# Substitutions in a nanobody against a Spirosoma PqqD family protein

Target, a PqqD family protein from Spirosoma (possibly a single domain): MIVNQYIISPAIVCENFDNEVIIVNMSRGHYYSLRDASFTIWQGLAAGLSPENLLAYLTTTYTVEENALHQPLRYFLDQLAMEGLIIEGTPAQVDTLPAPENRQAFTSPTLEIYTDMADLLALDPIHDVSPVEGWPIKK

Starting binder, a 117-residue nanobody, numbered sequentially: QVQLQESGGGLVQPGGSLRLSCAASGSISSINVMGWYRQAPGKQREPVAISSGTGYTKYAEPVKGRFTISRDNAQNKVYLQMNSLKPEDTAVYYCWLRQFRVKDLSWGQGTQVTVSS

Computed backbone of the complex, before any changes:
Amino acid sequence: MIVNQYIISPAIVCENFDNEVIIVNMSRGHYYSLRDASFTIWQGLAAGLSPENLLAYLTTTYTVEENALHQPLRYFLDQLAMEGLIIEGTPAQVDTLPAPENRQAFTSPTLEIYTDMADLLALDPIHDVSPVEGWPIKK
Amino acid sequence: QVQLQESGGGLVQPGGSLRLSCAASGSISSINVMGWYRQAPGKQREPVAISSGTGYTKYAEPVKGRFTISRDNAQNKVYLQMNSLKPEDTAVYYCWLRQFRVKDLSWGQGTQVTVSS
């Protein structure tokens, strides 16, 4: 199915730090740190931009031709969807994002997935899983 | 260093209620998750509930509808209201806090809850 609009999953908690966003997927217990183009794409999704409008926004932000953005953007959006960070849906509103003064060099977006807290954050029963990081112990 | 202190455990009859409290002290970043785990004698440890600083909550199936987790973000406290308690809820309850900017996980020392007539 071709997805024309996304919303951020309600199970997502995130916070911006300068040019980075830290994302926690409370349903799966994964967490992520997005920078550079990945950060910019996330900000666009949080603002309610469609994939088409994200593409346009990226061409105003980065020194890259639109034709070179299609595959990297689609691939990254598919990764976000596979991780359950975005789901099909119509945003309640679409916010305006600032235009940058200078376009930056483009590096393809990547998704780093941290899973060391999966059982704890996802409330999975202890079954065929590694021990939770740090069992309560005396000093 | 973050330190966690649980309180509110005790002995209660079946059908009764208890409210657990956990206070976190130390340097705590704004993006964090707090929750509860429990371990009954001779049983594997199991999750109970989690709460984010943004109001997201999730409950393990055995406690849904009976337990309510809540947070006081200003004081970095998490609470567990336990209603309709059953003997199966007897366990040591542990509070935990996970920070994501500094990648830290802290555990409390535990508080005993005993549900018995």

The site on the target combined strands (V13, E15, F17, E20, I22, V24, Y31), nearby loops (A11, M26, Y114, D116, M117, L123) and a helical stretch (L120, L121, A122). All structures and outcomes here are model predictions, untested by experiment.

## V33I

Binder V33, in CDR1, rested against target M26 and L121. V33I was predicted to leave the binder about as able to bind. Isoleucine kept the same partners, so its extra carbon apparently added little. V33 stayed.

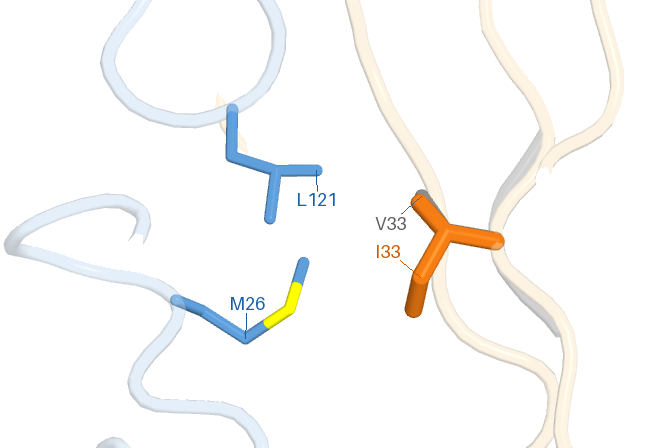
V33I beside target M26 and L121, with the old side chain gray, the new one orange and target residues blue. In every panel, a dashed line is a polar contact in that particular model; the text goes by what most predictions agree on, which may be fewer bonds.

## Y56L

Binder Y56, in CDR2, touched target A11 and M26. With Y56L installed, the binder was expected to be roughly equivalent. Leucine kept both and reached target V13, suggesting that this edge did not need an aromatic ring. Y56 was retained.

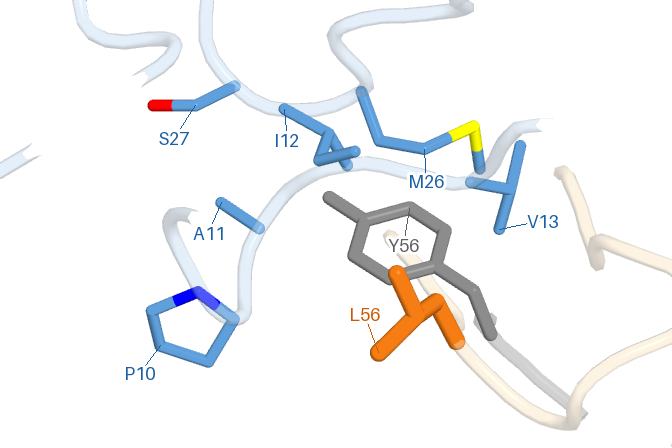
Y56L near target A11, V13 and M26.

## I31K, V33I and T54S

Binder I31, in CDR1, lay across target C14, E15, F17, I22 and V24. V33 met target M26 and L121, while T54 grazed target V13. The combination was a predicted setback and was dropped. No reliable binding pose emerged. V33I alone had been neutral, and a charge on I31's largely nonpolar patch was the likeliest problem, though T54S was not tested separately.

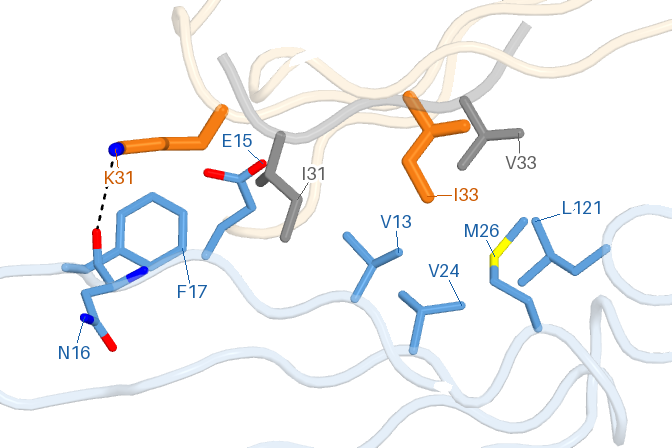
I31K and V33I near target E15, F17, V24, M26 and L121.

## S30R, I50F and F100N

Binder S30 hydrogen-bonded to target E15, I50 touched target M26, L121 and L123, and F100 covered target V24, Y31 and L121. This mutant was predicted to bind far more weakly and was discarded. It could not be placed with confidence. Crowding at 50 or lost nonpolar surface at 100 could have contributed.

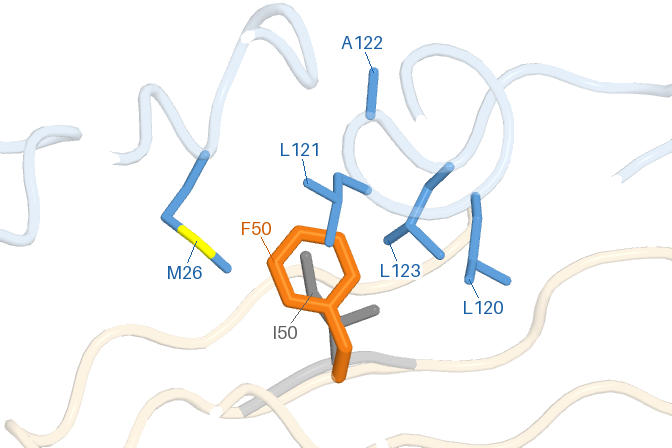
I50F, overlaid on the earlier pose, near target M26, L121 and L123.

## R101K

Binder R101, in CDR3, leaned on target F17 and I22. Adding R101K was expected to tighten binding, making this the best design so far. Lysine kept those contacts and formed a salt bridge with target E20, which probably outweighed its proximity to the positive target R35.

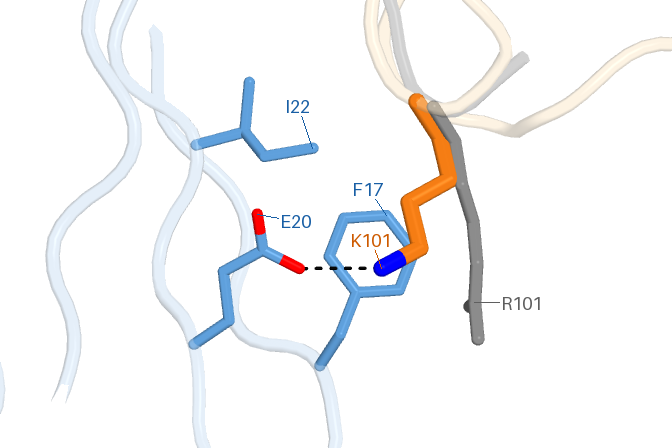
R101K beside target F17, E20 and I22.

## V33L and S52Y

Binder V33 sat against target M26 and L121, and S52 in CDR2 brushed target V13 and M26. Predicted engagement faded sharply with this pair, which was set aside. The model found no convincing pose. Both side chains grew near target M26, so crowding was plausible.

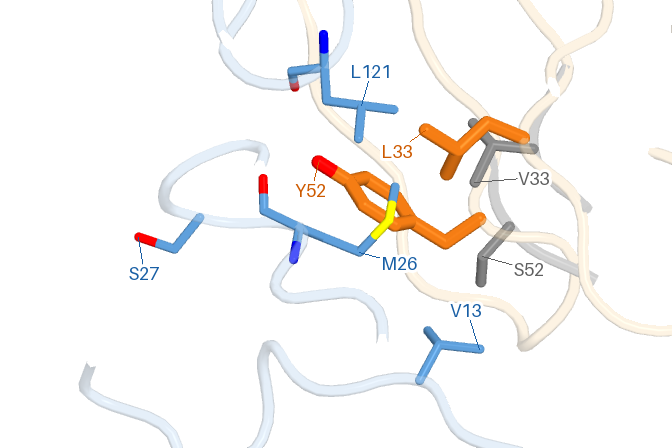
S52Y and V33L, overlaid on the earlier pose, near target V13, M26 and L121.

## Y56H and R98Y

Binder Y56 contacted target A11 and M26. R98, in CDR3, hydrogen-bonded to target Y31, paired with target D116 and touched target M117. The mutant was predicted to be better able to bind and became the best design so far.

H56 only skimmed its neighbors. Y98 gave up the salt bridge but kept the hydrogen bond and laid its ring against target Y31 and M117, while binder K103 gained contact with target Y114. Aromatic packing may have suited this spot, but neither substitution was isolated.

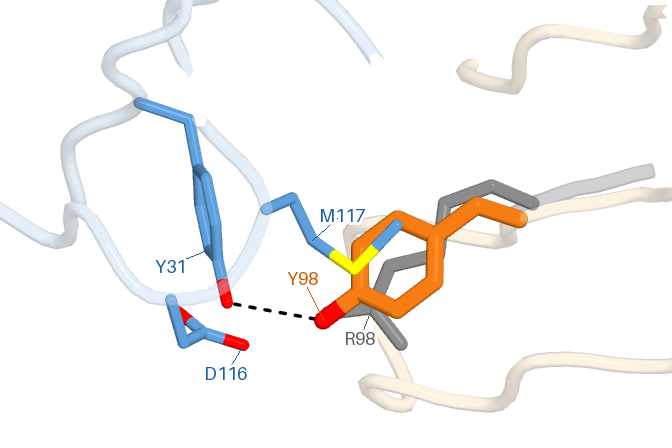
R98Y beside target Y31, D116 and M117.

## K101V and K103Q

Binder K101 paired with target E20 and touched F17 and I22 there, while K103 lay against target Y31 and Y114. With both replaced, the binder was predicted to be far inferior, so the lysines stayed. V101 reached only target F17, and Q103 only hydrogen-bonded to target Y31. Losing the salt bridge and the packing of both long chains probably hurt.

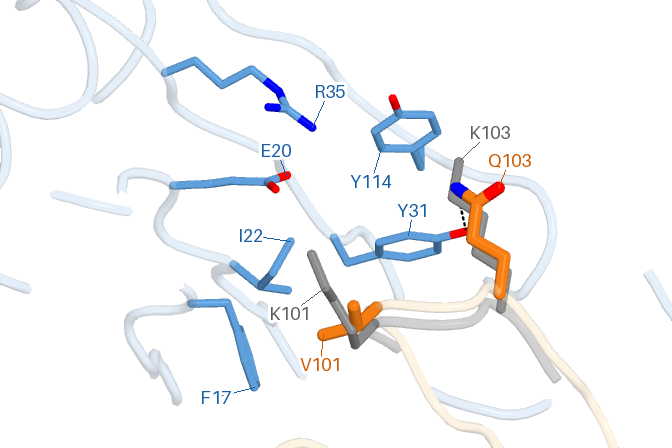
K101V and K103Q near target F17, E20, Y31 and Y114.

## H56Y and K101R

Binder H56 lightly touched target A11 and M26, and K101 bridged to target E20. Restoring the starting residues was a predicted step backward and was not kept. Y56 contacted target M26, while R101 held F17 but lost the target's I22 and E20. This fitted the earlier preference for lysine, although position 56 may also have mattered.

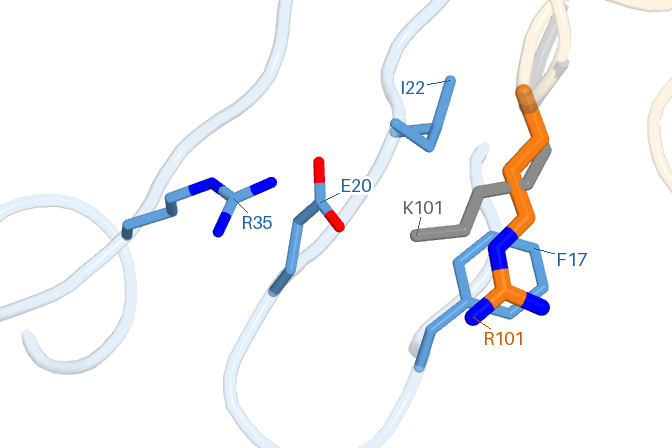
K101R near target F17, E20, I22 and R35.

## Y98T, F100Q and L105I

In the binder's CDR3, Y98 met target Y31 and M117, F100 covered the target's strands and L121, and L105 touched target M117 and L120. These substitutions were expected to weaken binding greatly and were rejected. No dependable pose remained, perhaps because replacing both rings with polar groups removed too much nonpolar surface.

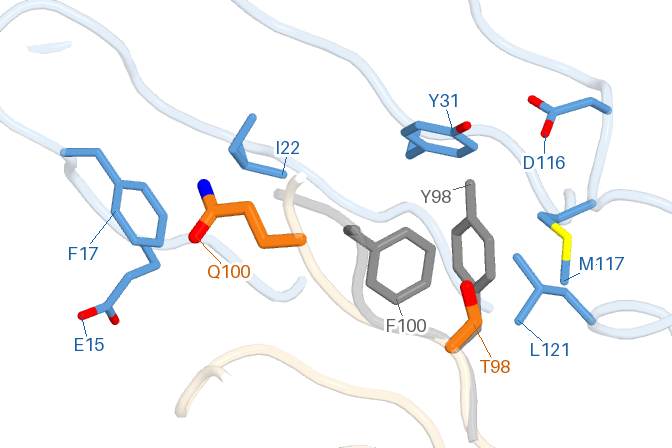
F100Q and Y98T, overlaid on the earlier pose, near target I22, Y31, M117 and L121.

## S29G and I31R

Binder S29 had no lasting target contact, whereas I31 spanned target V13, C14, E15, F17, I22 and V24. The pair was predicted to make binding much weaker and was left behind. The binder's placement became uncertain. As with I31K, a charge on this patch was suspect, though glycine could also have loosened CDR1.

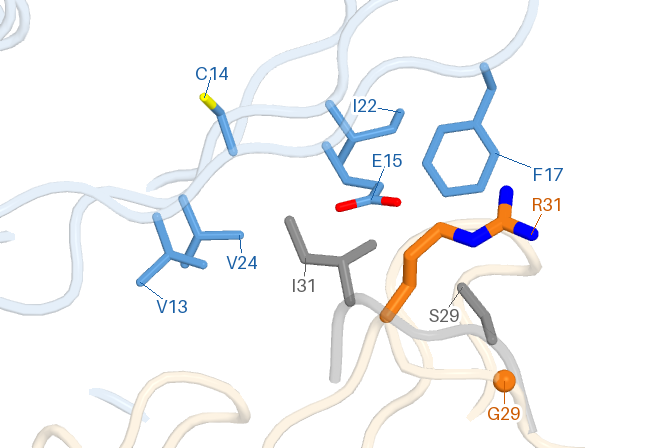
I31R and S29G, overlaid on the earlier pose, near target V13, F17, I22 and V24.

## I50V, Y98F and K103R

Binder I50 touched target M26, L121 and L123. Y98 met target Y31 and M117, and K103 met target Y31 and Y114. This mutant's predicted engagement intensified, and it became the best design so far.

V50 let go of target L121. F98 kept the ring contacts, while R103 took over hydrogen bonding to target Y31 and formed a salt bridge with target D116. That division of labor may explain the gain, though the substitutions were only tested together.

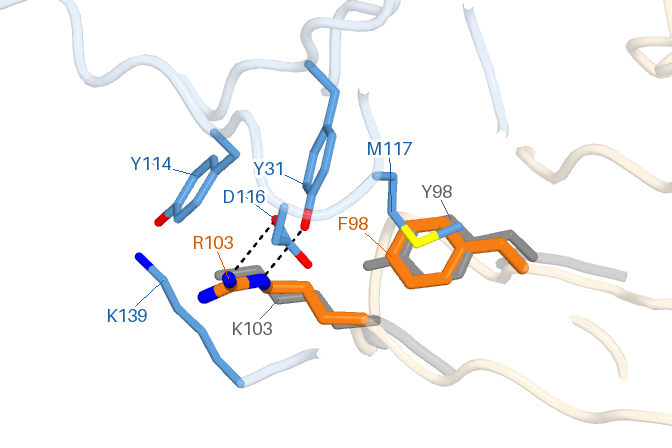
K103R and Y98F near target Y31, Y114, D116 and M117.

## I31T

Binder I31 covered the target's strands from V13 to V24. I31T was predicted to leave the binder far less able to bind, so isoleucine stayed. Threonine hydrogen-bonded to target E15 and touched I22 but lost the target's V13, C14, F17 and V24. This lone substitution suggested that hydrogen bonding could not replace broad hydrophobic coverage.

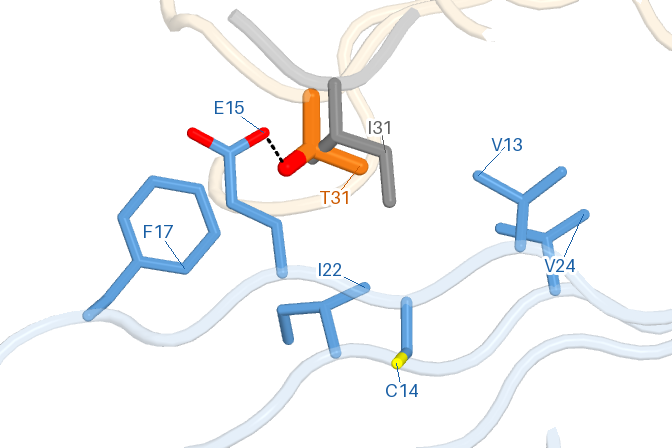
I31T near target V13, E15, F17, I22 and V24.

## S52D and F100P

Binder S52 made glancing contact with target V13 and M26, and F100 touched target I22, V24, Y31 and L121. With this pair installed, the binder was predicted to be superior and became the best design so far.

D52 sat more firmly against target V13 and M26. P100 lost target L121 but kept the rest, and binder V33 shifted from target M26 to V24. Proline may have stiffened CDR3 while staying nonpolar, but the contacts did not reveal which substitution helped.

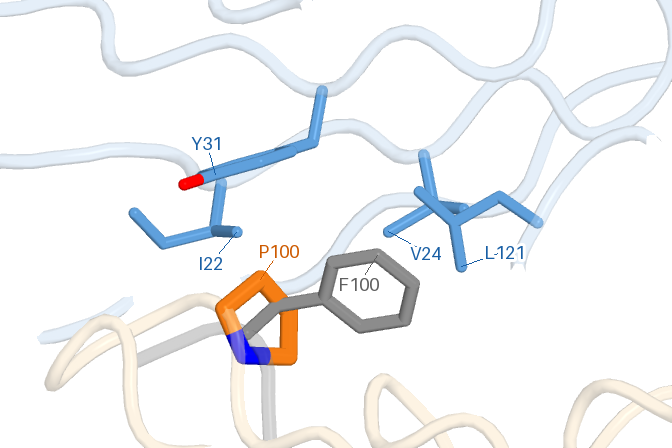
F100P near target I22, V24, Y31 and L121.

## I31V and V33F

Binder I31 spanned the strand patch, with a backbone hydrogen bond to target E15, and V33 touched target V24 and L121. The pair was a predicted setback and was not adopted. V31 lost that bond and target V24. F33 added target M26, but binder H56 and K58 lost hydrogen bonds to the target backbone, suggesting a disturbed fit.

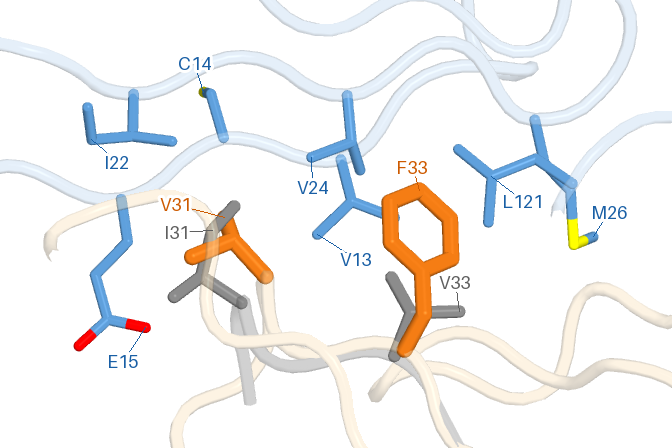
I31V and V33F, with the old binder overlaid on the new pose, near target V13, V24, M26 and L121.

## V50K

Binder V50 rested on target M26 and L123. V50K was expected to weaken binding, and valine stayed. Lysine added contacts with target L121 and A122, including a hydrogen bond to the L121 backbone. However, binder I31 and K58 lost hydrogen bonds, and an unpaired charge among nonpolar residues was probably costly.

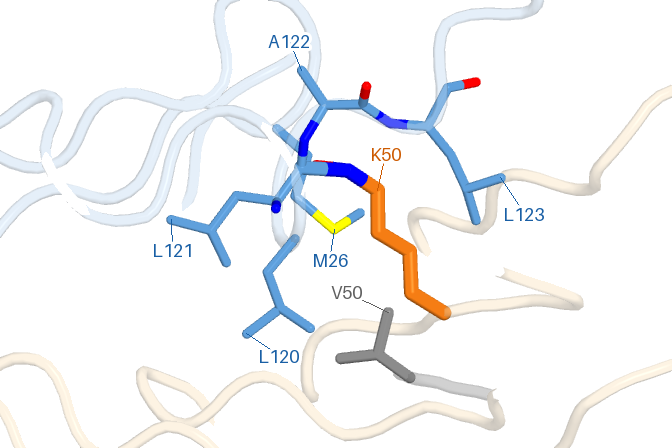
V50K near target M26, L121, A122 and L123.

## The final design and what the target wants

The overall best carried I50V, S52D, Y56H, R98F, F100P, R101K and K103R. It was predicted to bind far better than the start, with a confidently modelled interface.

Final sequence: QVQLQESGGGLVQPGGSLRLSCAASGSISSINVMGWYRQAPGKQREPVAVSDGTGHTKYAEPVKGRFTISRDNAQNKVYLQMNSLKPEDTAVYYCWLFQPKVRDLSWGQGTQVTVSS

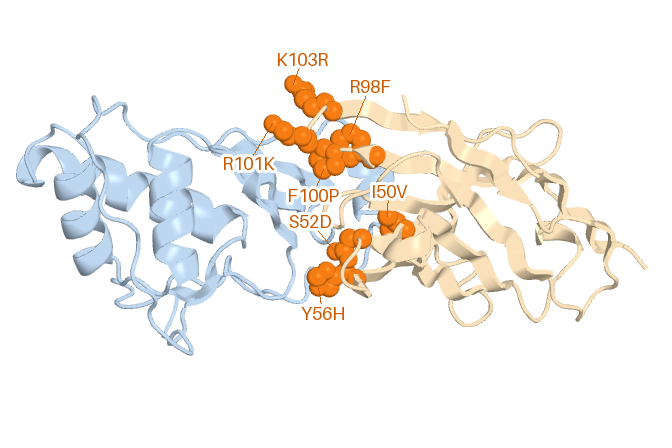
The final complex, with the target pale blue, the binder pale orange and side chains that differ from the start as orange spheres.

The predictions favor a hydrophobic center, with binder I31 across the target's strands, a small aliphatic residue at 33 and valine at 50. In CDR3 they favor an aromatic at 98 against target Y31 and M117, and nonpolar proline at 100. Binder Y37, W96, L105 and W107 covered target L120 in the final model.

Long positive side chains were favored around that center: lysine at 101 for target E20, and arginine at 103 for target Y31 and Y114, although its D116 salt bridge did not persist. Position 56 tolerated variety.

The predictions argue against polar or charged residues at 31 and lysine at 50. Less certainly, since these came in combinations, they discourage bulky rings at 33, 50 and 52, polar amides at 100, and removing the charges at 101 and 103.